The target was a rhodanese domain-containing protein from the Trypanosomatidae, possibly one domain of a longer chain. Its sequence was: MANYSYMSPDELVELLDRPGSFTKVAVVDCRDSDRDCGIIVNSISVPTISSTAEVYEELAKTLFGEKKEIAVFHCAQSLIRGPKGANRFALAQKKLGYSLPVVYLLCGGWEAFYSMYGDVRPDLMYV

The binder was an antibody Fv, numbered here sequentially along each chain rather than by an antibody convention. It started as: VH: QITLKESGPTLVKPTQTLTLTCTFSGFSLKTSDVGVSWIRQPPGKALEWLALIFFYDKQLNNPSLKSRLTVTKDTSKNQVVLTMTNMDPVDTATYYCARAQATLAMDYWGQGTLVTVSS VL: DIQMTQSPSSLSTSVGDRVTITCRASQGIDFLIAWYQQKPGKAPKLLIYEDSFLQSGVASRFSGSGSGTDFTFTISSLQPEDVATYFCQQNTDNTVTFGQGTKLEIK

Co-folded model of the target and the binder:
């Protein structure tokens, strides 16, 4: 079984709409040059193509220390880079003995999120 | 219980258009984070991916067949329809529909339907 | 276009033996791979997804590993019910490709 669960764009929007969500939720963008086309607000850039195990260990320490409860990983479509990034982070958590944040993959990635919410929720993104 | 089933003609003539319907239950393309894919397998040969349609407004098509393929969905009927134009005897195969997870692993498959293309 | 080379094309071995099948992509880096079992006249069955994760209900003797262009599927101890054709699937951001298959038989 994968070391993360799936999250739909609808579920992410519901999560981000909760008061104080940005202190409890981390959105981790696994894209590289294609992040320039638009981002989910407050997302953290951790490109799968160039990130080492040490990067994921440092991310795990940072998010745990900030008391993040949920980490949502994505890439353009969440087909390759997102799943790999989420898994590497989950392995780093296991190595460090952390159980939080809980790890999710955003289904459909940026493309699905933008397709569904780009017109109606421009406040959740920077283009 | 997740099931998928292919339906449509089992015999077509060269140059005709093939239309196959995948009817599924136990999940929805409207509310689930999955896709539906079409795959074919000529007798005794390798699987060949044809197309995939996602829960959102995205499709992927095999680039070598893209001009011949159309995939549509009817989420209210839990159906996905494959249309393939200009059929040829080399297109004779068992055609499958399958559910694709978020990362495109095909976790549930229909039983398949053999389509024969002959004069 | 990504092409998959799966080897060997066929394999005959004994119950209890370790079986190794490889799948090699024509282009490197950043693929996810799945492994399937197909018995004659049946639809494929997913065994391994996202390189190394076991599908629910699949026996633990099946495993997957690899990276870059080279991916390995292993049966740790072959059982009689494992006689089938096995194949890999890999995908990029916009294309799905299947390996040509390995026919596994018992001596």
């Amino acid at each position: 079984m994968a070391n993360y669960s799936y999250m739909s764009p609808d579920e992410l929007v519901e999560l981000l709409d909760r008061p104080g969500s940005f202190t409890k939720v981390a959105v981790v963008d696994c894209r590289d040059s294609d992040r320039d086309c638009g981002i989910i607000v407050n997302s953290i850039s951790v490109p799968t193509i160039s990130s080492t195990a040490e990067v994921y260990e440092e991310l795990a320490k940072t998010l745990f220390g900030e008391k993040k409860e949920i980490a949502v990983f994505h890439c353009a479509q969440s087909l390759i880079r997102g799943p790999k990034g989420a898994n590497r982070f989950a392995l780093a958590q296991k190595k460090l003995g952390y159980s939080l944040p809980v790890v999710y993959l955003l289904c459909g990635g940026w493309e699905a999120f933008y397709s569904m919410y780009g017109d109606v929720r421009p406040d959740l993104m920077y283009v | 219980q997740i099931t998928l089933k292919e339906s449509g003609p089992t015999l077509v003539k060269p140059t005709q258009t093939l239309t196959l319907t995948c009817t599924f239950s136990g999940f929805s393309l409207k509310t689930s984070d999955v896709g539906v894919s079409w795959i074919r397998q000529p007798p005794g040969k390798a699987l060949e991916w044809l197309a995939l349609i996602f829960f959102y407004d995205k499709q992927l098509n095999n680039p070598s067949l893209k001009s011949r393929l159309t995939v549509t969905k009817d989420t209210s009927k839990n159906q996905v329809v494959l249309t393939m134009t200009n059929m040829d005897p080399v297109d004779t195969a068992t055609y499958y529909c399958a559910r694709a997870q978020a990362t495109l692993a095909m976790d549930y498959w229909g039983q398949g339907t053999l389509v024969t293309v002959s004069s | 276009d990504i092409q998959m080379t799966q080897s060997p094309s066929s394999l005959s071995t004994s119950v209890g033996d370790r079986v190794t099948i490889t799948c090699r992509a024509s282009q490197g880096i950043d693929f996810l791979i799945a492994w399937y079992q197909q018995k004659p006249g049946k639809a494929p069955k997913l065994l391994i997804y996202e390189d190394s994760f076991l599908q629910s209900g699949v026996a633990s003797r099946f495993s997957g590993s690899g990276s870059g262009t080279d991916f390995t599927f292993t049966i740790s101890s072959l059982q009689p019910e494992d006689v089938a054709t096995y194949f890999c699937q890999q995908n990029t951001d916009n294309t799905v490709t299947f390996g040509q298959g390995t026919k596994l038989e018992i001596k």

The site took in the target's N-terminal stretch, including Y4 and Y6, a loop and helix carrying L79, I80, P83 and K84, and a patch running from C107 to M116. The starting heavy chain lay mainly against that patch, the light chain met I80, K84 and the N-terminus, and both reached Y6. All structures and binding outcomes described here were computed, not measured.

The first mutant, heavy-chain Y56→M, was predicted to grip the target far less tightly than the starting design. In CDR-H2, the tyrosine had rested against target E111 and A112. With methionine, no reliable binding pose emerged, which suggested that a flexible chain could not stand in for the broad, hydroxyl-bearing ring against this helix. Tyrosine stayed.

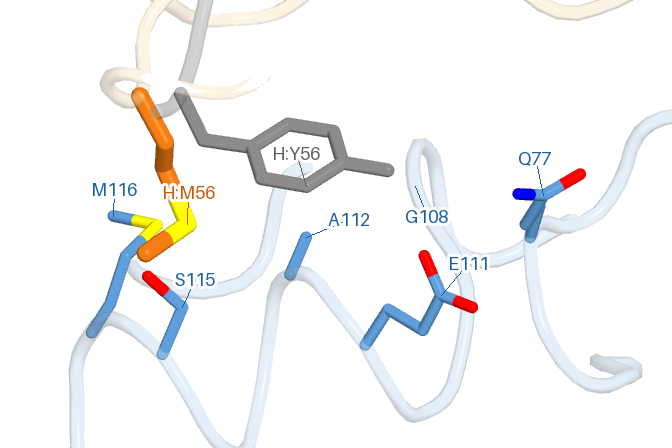
Heavy-chain Y56→M is laid onto the earlier pose, with the old side chain gray, the new one orange and target residues, including E111 and A112, blue. Dashes in these pictures mark polar contacts in a single prediction; only those that persist from model to model count as bonds in the text.

For light-chain F53→M + N91→M, the predicted effect on binding was about neutral. F53 in CDR-L2 had touched target M1, A2 and N87, whereas methionine kept only A2. Position 91 in CDR-L3 merely grazed the target with either side chain. The lost contacts may have mattered little, or the mutations may have offset each other. Neither was kept.

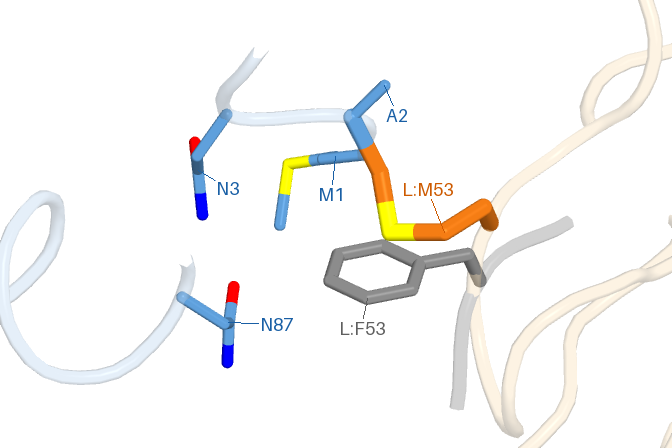
Light-chain F53→M is shown with target M1, A2, N3 and N87.

With heavy-chain F55→S + light-chain D93→K, predicted binding went down sharply. F55 in CDR-H2 had covered a largely nonpolar target surface made of P9, C107, G108, A112 and M116, while D93 in CDR-L3 had made a backbone hydrogen bond to target Q77. The mutant could not be placed with confidence. Small, polar serine would probably leave that surface uncovered, but the charge reversal at 93 could also have contributed.

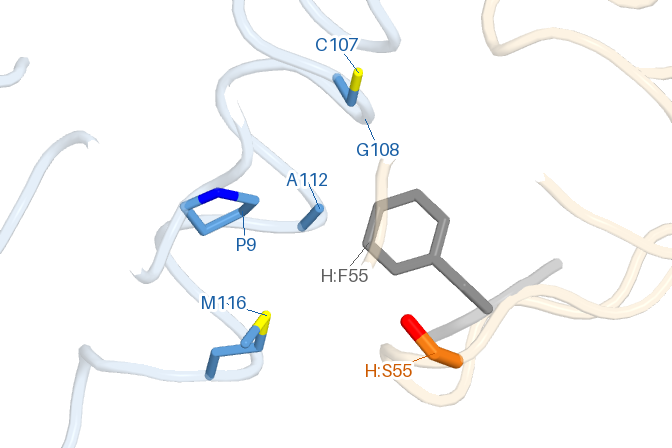
Heavy-chain F55→S is shown with target P9, C107, G108, A112 and M116.

The light-chain L32→F + D93→E mutant gave a large loss in predicted affinity. L32 in CDR-L1 had nestled among target I80, P83 and K84, where a rigid ring might not fit. Glutamate preserved the charge at 93 but lengthened the side chain beside target Q77. There was no dependable pose to inspect, and the starting design remained the best design so far.

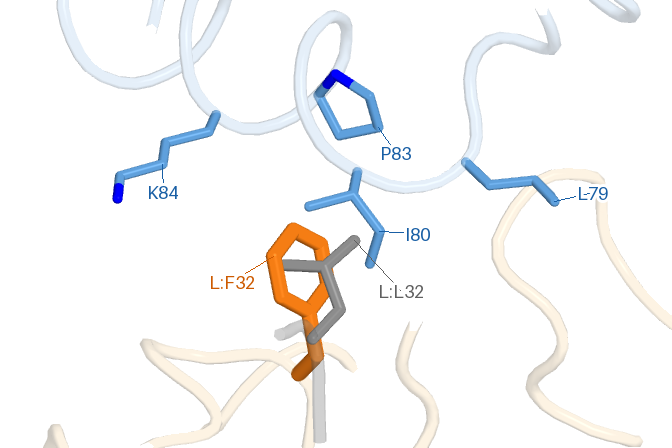
Light-chain L32→F is shown with target L79, I80, P83 and K84.

The light-chain D30→Y + Y49→L form was modelled as holding the target much less tightly. D30 in CDR-L1 had formed a salt bridge with target K84, and framework residue Y49 had hydrogen-bonded to the backbone of target A2. Tyrosine lacks the charge for the first interaction, and leucine lacks a polar group for the second. No convincing complex formed, and both mutations were dropped.

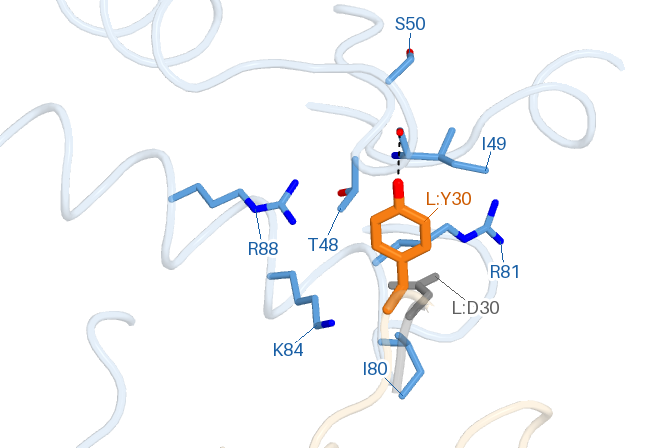
Light-chain D30→Y is shown with target residues including I80, R81 and K84.

Heavy-chain Q101→R had a favorable effect on predicted binding. This CDR-H3 glutamine had only brushed target Y6, whereas arginine lay against it, and light-chain F53 gained contact with target Y4. Arginine's longer reach and flat guanidinium group suit an aromatic neighbor, which plausibly explained the gain. This mutant became the best design so far.

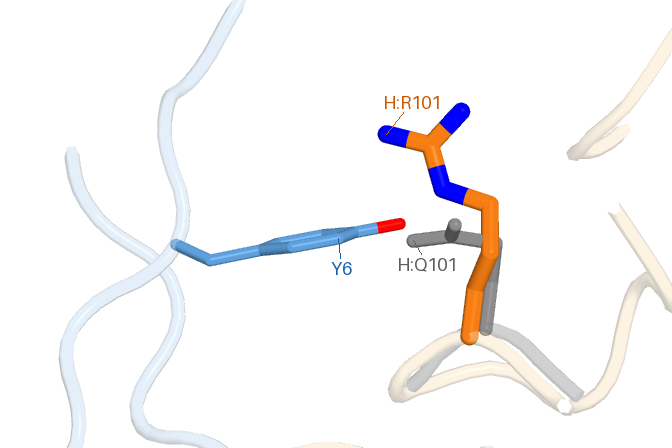
Heavy-chain Q101→R is shown with target Y6.

When heavy-chain F55→H + L104→I was added to that design, computed binding fell steeply. F55 had been lying on target P9, C107, A112 and M116, and L104 in CDR-H3 on target L79. The mutant had no trustworthy pose. Histidine is smaller and more polar than phenylalanine, and isoleucine branches closer to the backbone than leucine, so either could have spoiled a nonpolar fit. Neither was retained.

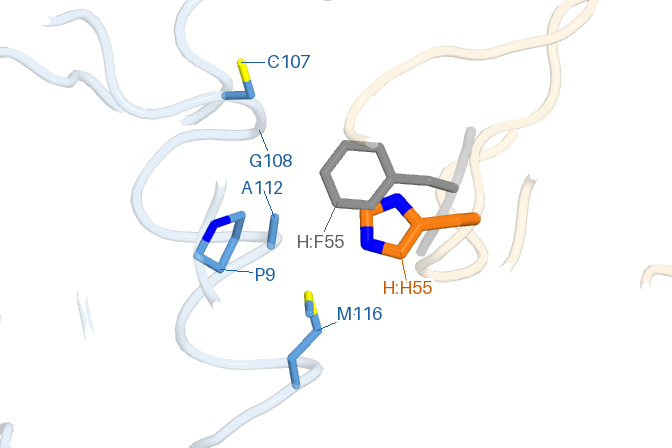
Heavy-chain F55→H is laid onto the earlier pose beside target P9, C107, G108, A112 and M116.

Heavy-chain T103→L + light-chain D93→Q produced a large predicted affinity loss. In CDR-H3, leucine kept threonine's contact with target P83 and added L79. Position 93, by now only skimming the target, stayed marginal. Elsewhere, light-chain F31 lost its backbone hydrogen bond to target K84, L32 lost contact with that lysine, and E50 traded its hydrogen bond to target Y6 for one to N87. Gains at target G108 and A2 apparently did not make up for this rearrangement, and the pair was discarded.

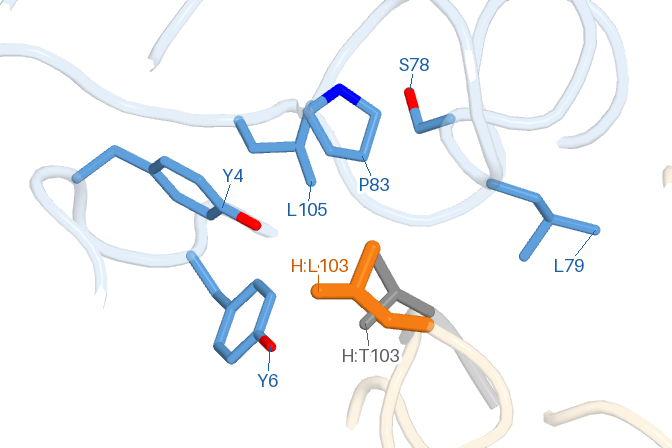
Heavy-chain T103→L is shown with target residues including Y6, L79 and P83.

The binder carrying heavy-chain D33→H + light-chain D30→L was predicted to grip more tightly. In CDR-H1, histidine added target Y6 to the existing contact with C107. It also removed a negative charge that had sat near target E11 in the starting design. Light-chain D30 had by this stage been touching target I80 without its salt bridge, and leucine reached both I80 and K84, probably using the hydrocarbon part of the lysine.

Nearby in the heavy chain, T103 gained a hydrogen bond to target Y6, F54 met target L79, and F55 exchanged target M116 for G108. Neither mutation could be credited alone, and both were carried forward with R101.

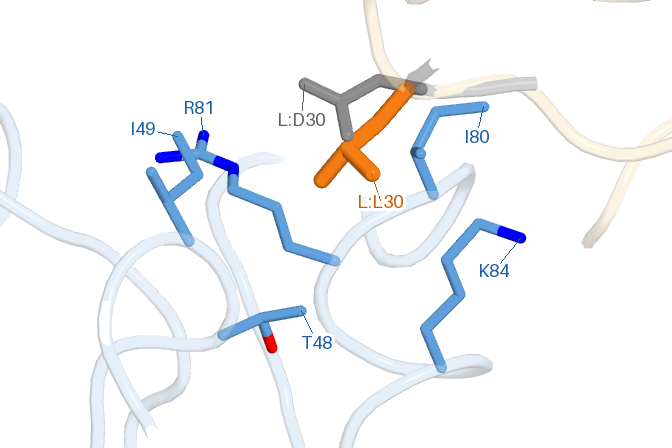
Light-chain D30→L is shown with target T48, I49, I80, R81 and K84.

For heavy-chain A102→P + light-chain L32→F, the computed effect on binding was strongly unfavorable. A102 in CDR-H3 had sat against target Y6 and C107, and L32 against target I80, P83 and K84. No reliable pose remained. Proline might have strained the loop, or phenylalanine might have crowded its neighbors, and the best design so far was unchanged.

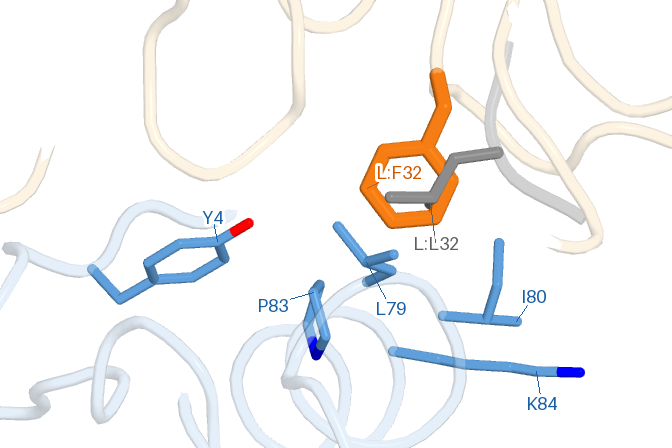
Light-chain L32→F is shown with target Y4, L79, I80, P83 and K84.

With heavy-chain A102→P + light-chain L30→D, predicted binding went down. Proline preserved the contacts with target Y6 and C107, while aspartate still touched target I80 and K84 and restored the salt bridge. However, heavy-chain T103 lost its hydrogen bond to Y6, light-chain E50 lost its packing on that ring, and heavy-chain F54 left target L79. These losses seemed to outweigh the salt bridge and new contacts at target M1 and A2, so the pair was set aside.

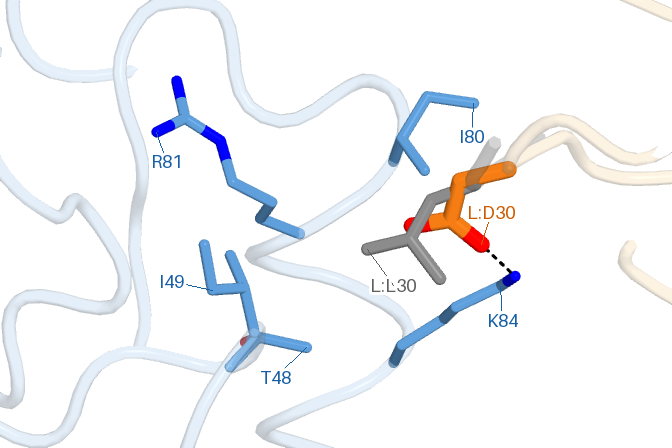
Light-chain L30→D is shown with target T48, I49, I80, R81 and K84.

Light-chain L32→F on its own gave a large loss in predicted affinity. Leucine's fit among target I80, P83 and K84 gave way to a binder that could not be confidently placed. This mutation was therefore sufficient to cause the kind of loss seen in both pairs that contained it. Since both side chains are hydrophobic, size or shape was the likely problem, and leucine stayed.

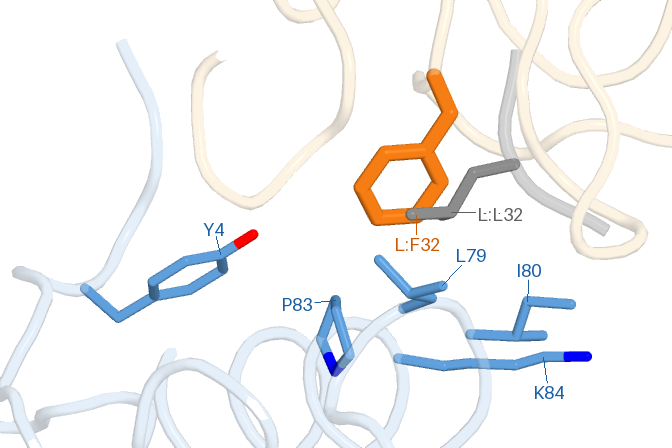
Light-chain L32→F is shown among target Y4, L79, I80, P83 and K84.

The heavy-chain R101→L + light-chain L30→D form was expected to hold the target far less tightly. R101 had been both lying against target Y6 and hydrogen-bonding to it, whereas leucine hardly reached it. Aspartate again restored the salt bridge to target K84, and again heavy-chain F54 and T103 lost their links to target L79 and Y6. That recurrence hinted at a cost of aspartate at 30, probably compounded here by losing arginine. Neither mutation was kept.

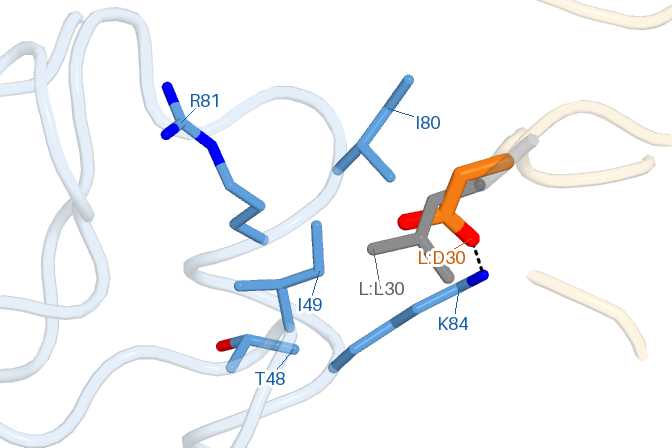
Light-chain L30→D is shown beside target residues including I80, R81 and K84.

Heavy-chain F55→W + light-chain F31→I had a favorable predicted effect on binding. Tryptophan covered the same target residues as phenylalanine: P9, C107, G108 and A112. Isoleucine in CDR-L1 kept the backbone hydrogen bond to target K84. Elsewhere, target Q77 gained a hydrogen bond from heavy-chain K58 and a backbone hydrogen bond with light-chain D93. The larger ring may have filled its patch better, but the unchanged local contacts did not explain the gain. Both mutations joined the best design so far.

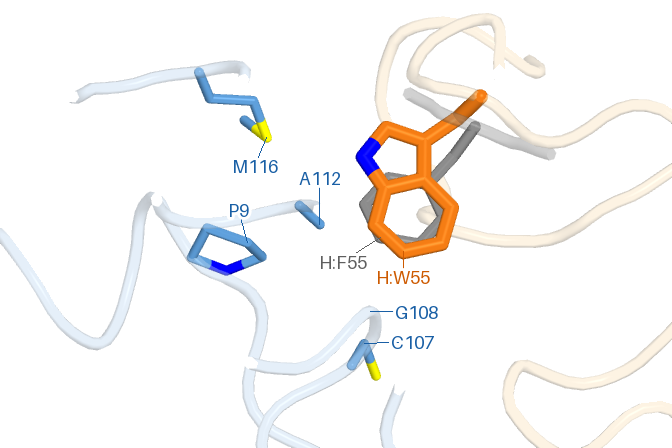
Heavy-chain F55→W is shown with target P9, C107, G108, A112 and M116.

With light-chain L54→K + T92→W, modelled binding dropped a long way. Both positions had been peripheral, with L54 in CDR-L2 just reaching target M1 and T92 in CDR-L3 grazing target L79 and I80. No credible pose was found, and losing such faint contacts would hardly explain that. Added bulk or charge may have disturbed the loops, and both mutations were left behind.

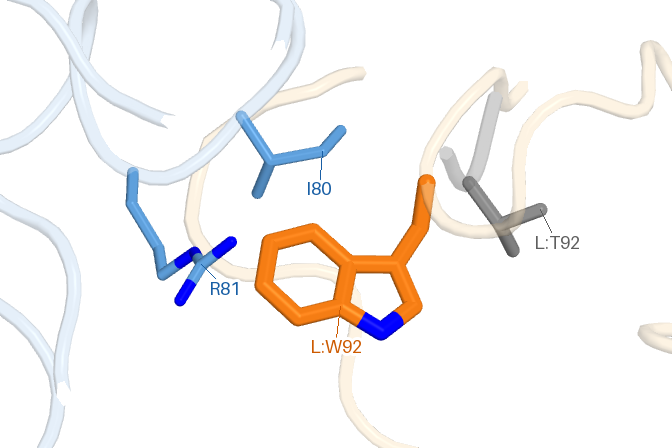
Light-chain T92→W is laid onto the earlier pose beside target I80 and R81.

Heavy-chain Y56→G + light-chain F53→S brought a large loss in predicted affinity. Y56 had rested on target E111 and A112 and hydrogen-bonded to E111, while glycine made no consistent contact. F53 had spanned target A2, N3, Y4 and N87, while serine kept only A2. The earlier methionine mutants suggested that losing Y56 mattered more, though this pair could not establish it. Neither mutation was adopted.

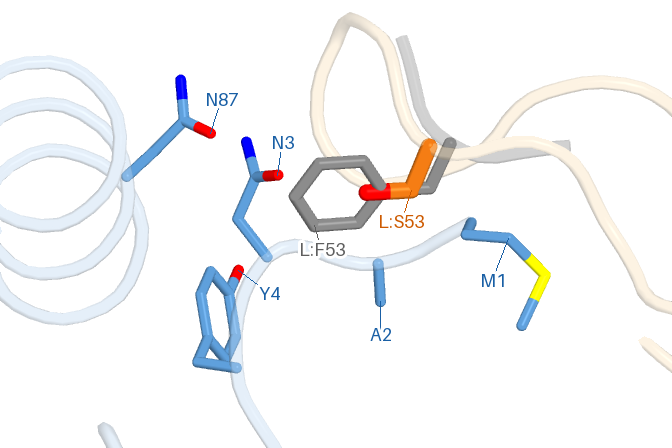
Light-chain F53→S is shown with target M1, A2, N3, Y4 and N87.

The best design overall combined heavy-chain D33→H + F55→W + Q101→R with light-chain D30→L + F31→I. It had a confidently modelled interface and was predicted to bind far better than the start. Its sequence was: VH: QITLKESGPTLVKPTQTLTLTCTFSGFSLKTSHVGVSWIRQPPGKALEWLALIFWYDKQLNNPSLKSRLTVTKDTSKNQVVLTMTNMDPVDTATYYCARARATLAMDYWGQGTLVTVSS VL: DIQMTQSPSSLSTSVGDRVTITCRASQGILILIAWYQQKPGKAPKLLIYEDSFLQSGVASRFSGSGSGTDFTFTISSLQPEDVATYFCQQNTDNTVTFGQGTKLEIK

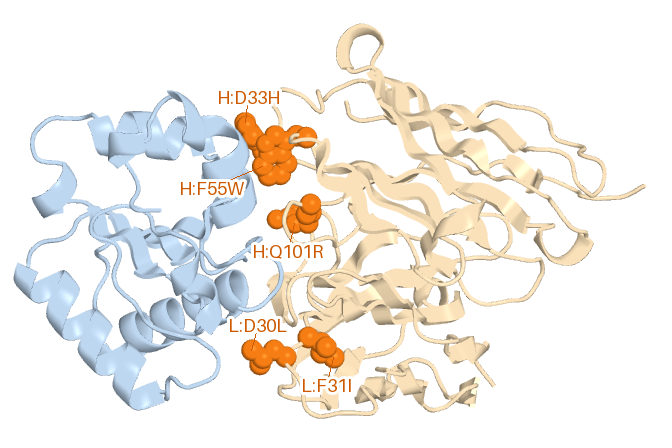
The whole final complex is shown with the target pale blue, the binder pale orange and side chains that differ from the start as orange spheres.

Taken together, the predictions favored a binder that engaged three parts of this target. At target Y6, they favored a long side chain able to pack and hydrogen-bond at heavy-chain 101, where arginine gave the only gain traced to a single mutation. Heavy-chain A102 and T103 and light-chain E50 surrounded the same ring. Across target P9 and C107 to A112, they favored large aromatics at heavy-chain 55 and 56, with heavy-chain K58 pairing with target E111. Around target L79 to K84, they favored leucines at light-chain 30 and 32 and heavy-chain 104, along with a backbone hydrogen bond from light-chain 31. Light-chain D51 supplied the final salt bridge to K84, and histidine replaced the acid at heavy-chain 33, ending up against target S8.

The clearest things to avoid were phenylalanine at light-chain 32 and giving up the ring at heavy-chain 56. With less certainty, because those mutations came in pairs, the predictions also disfavored smaller, more polar residues at heavy-chain 55, and gaining a salt bridge or an extra contact at the expense of the interactions around target Y6.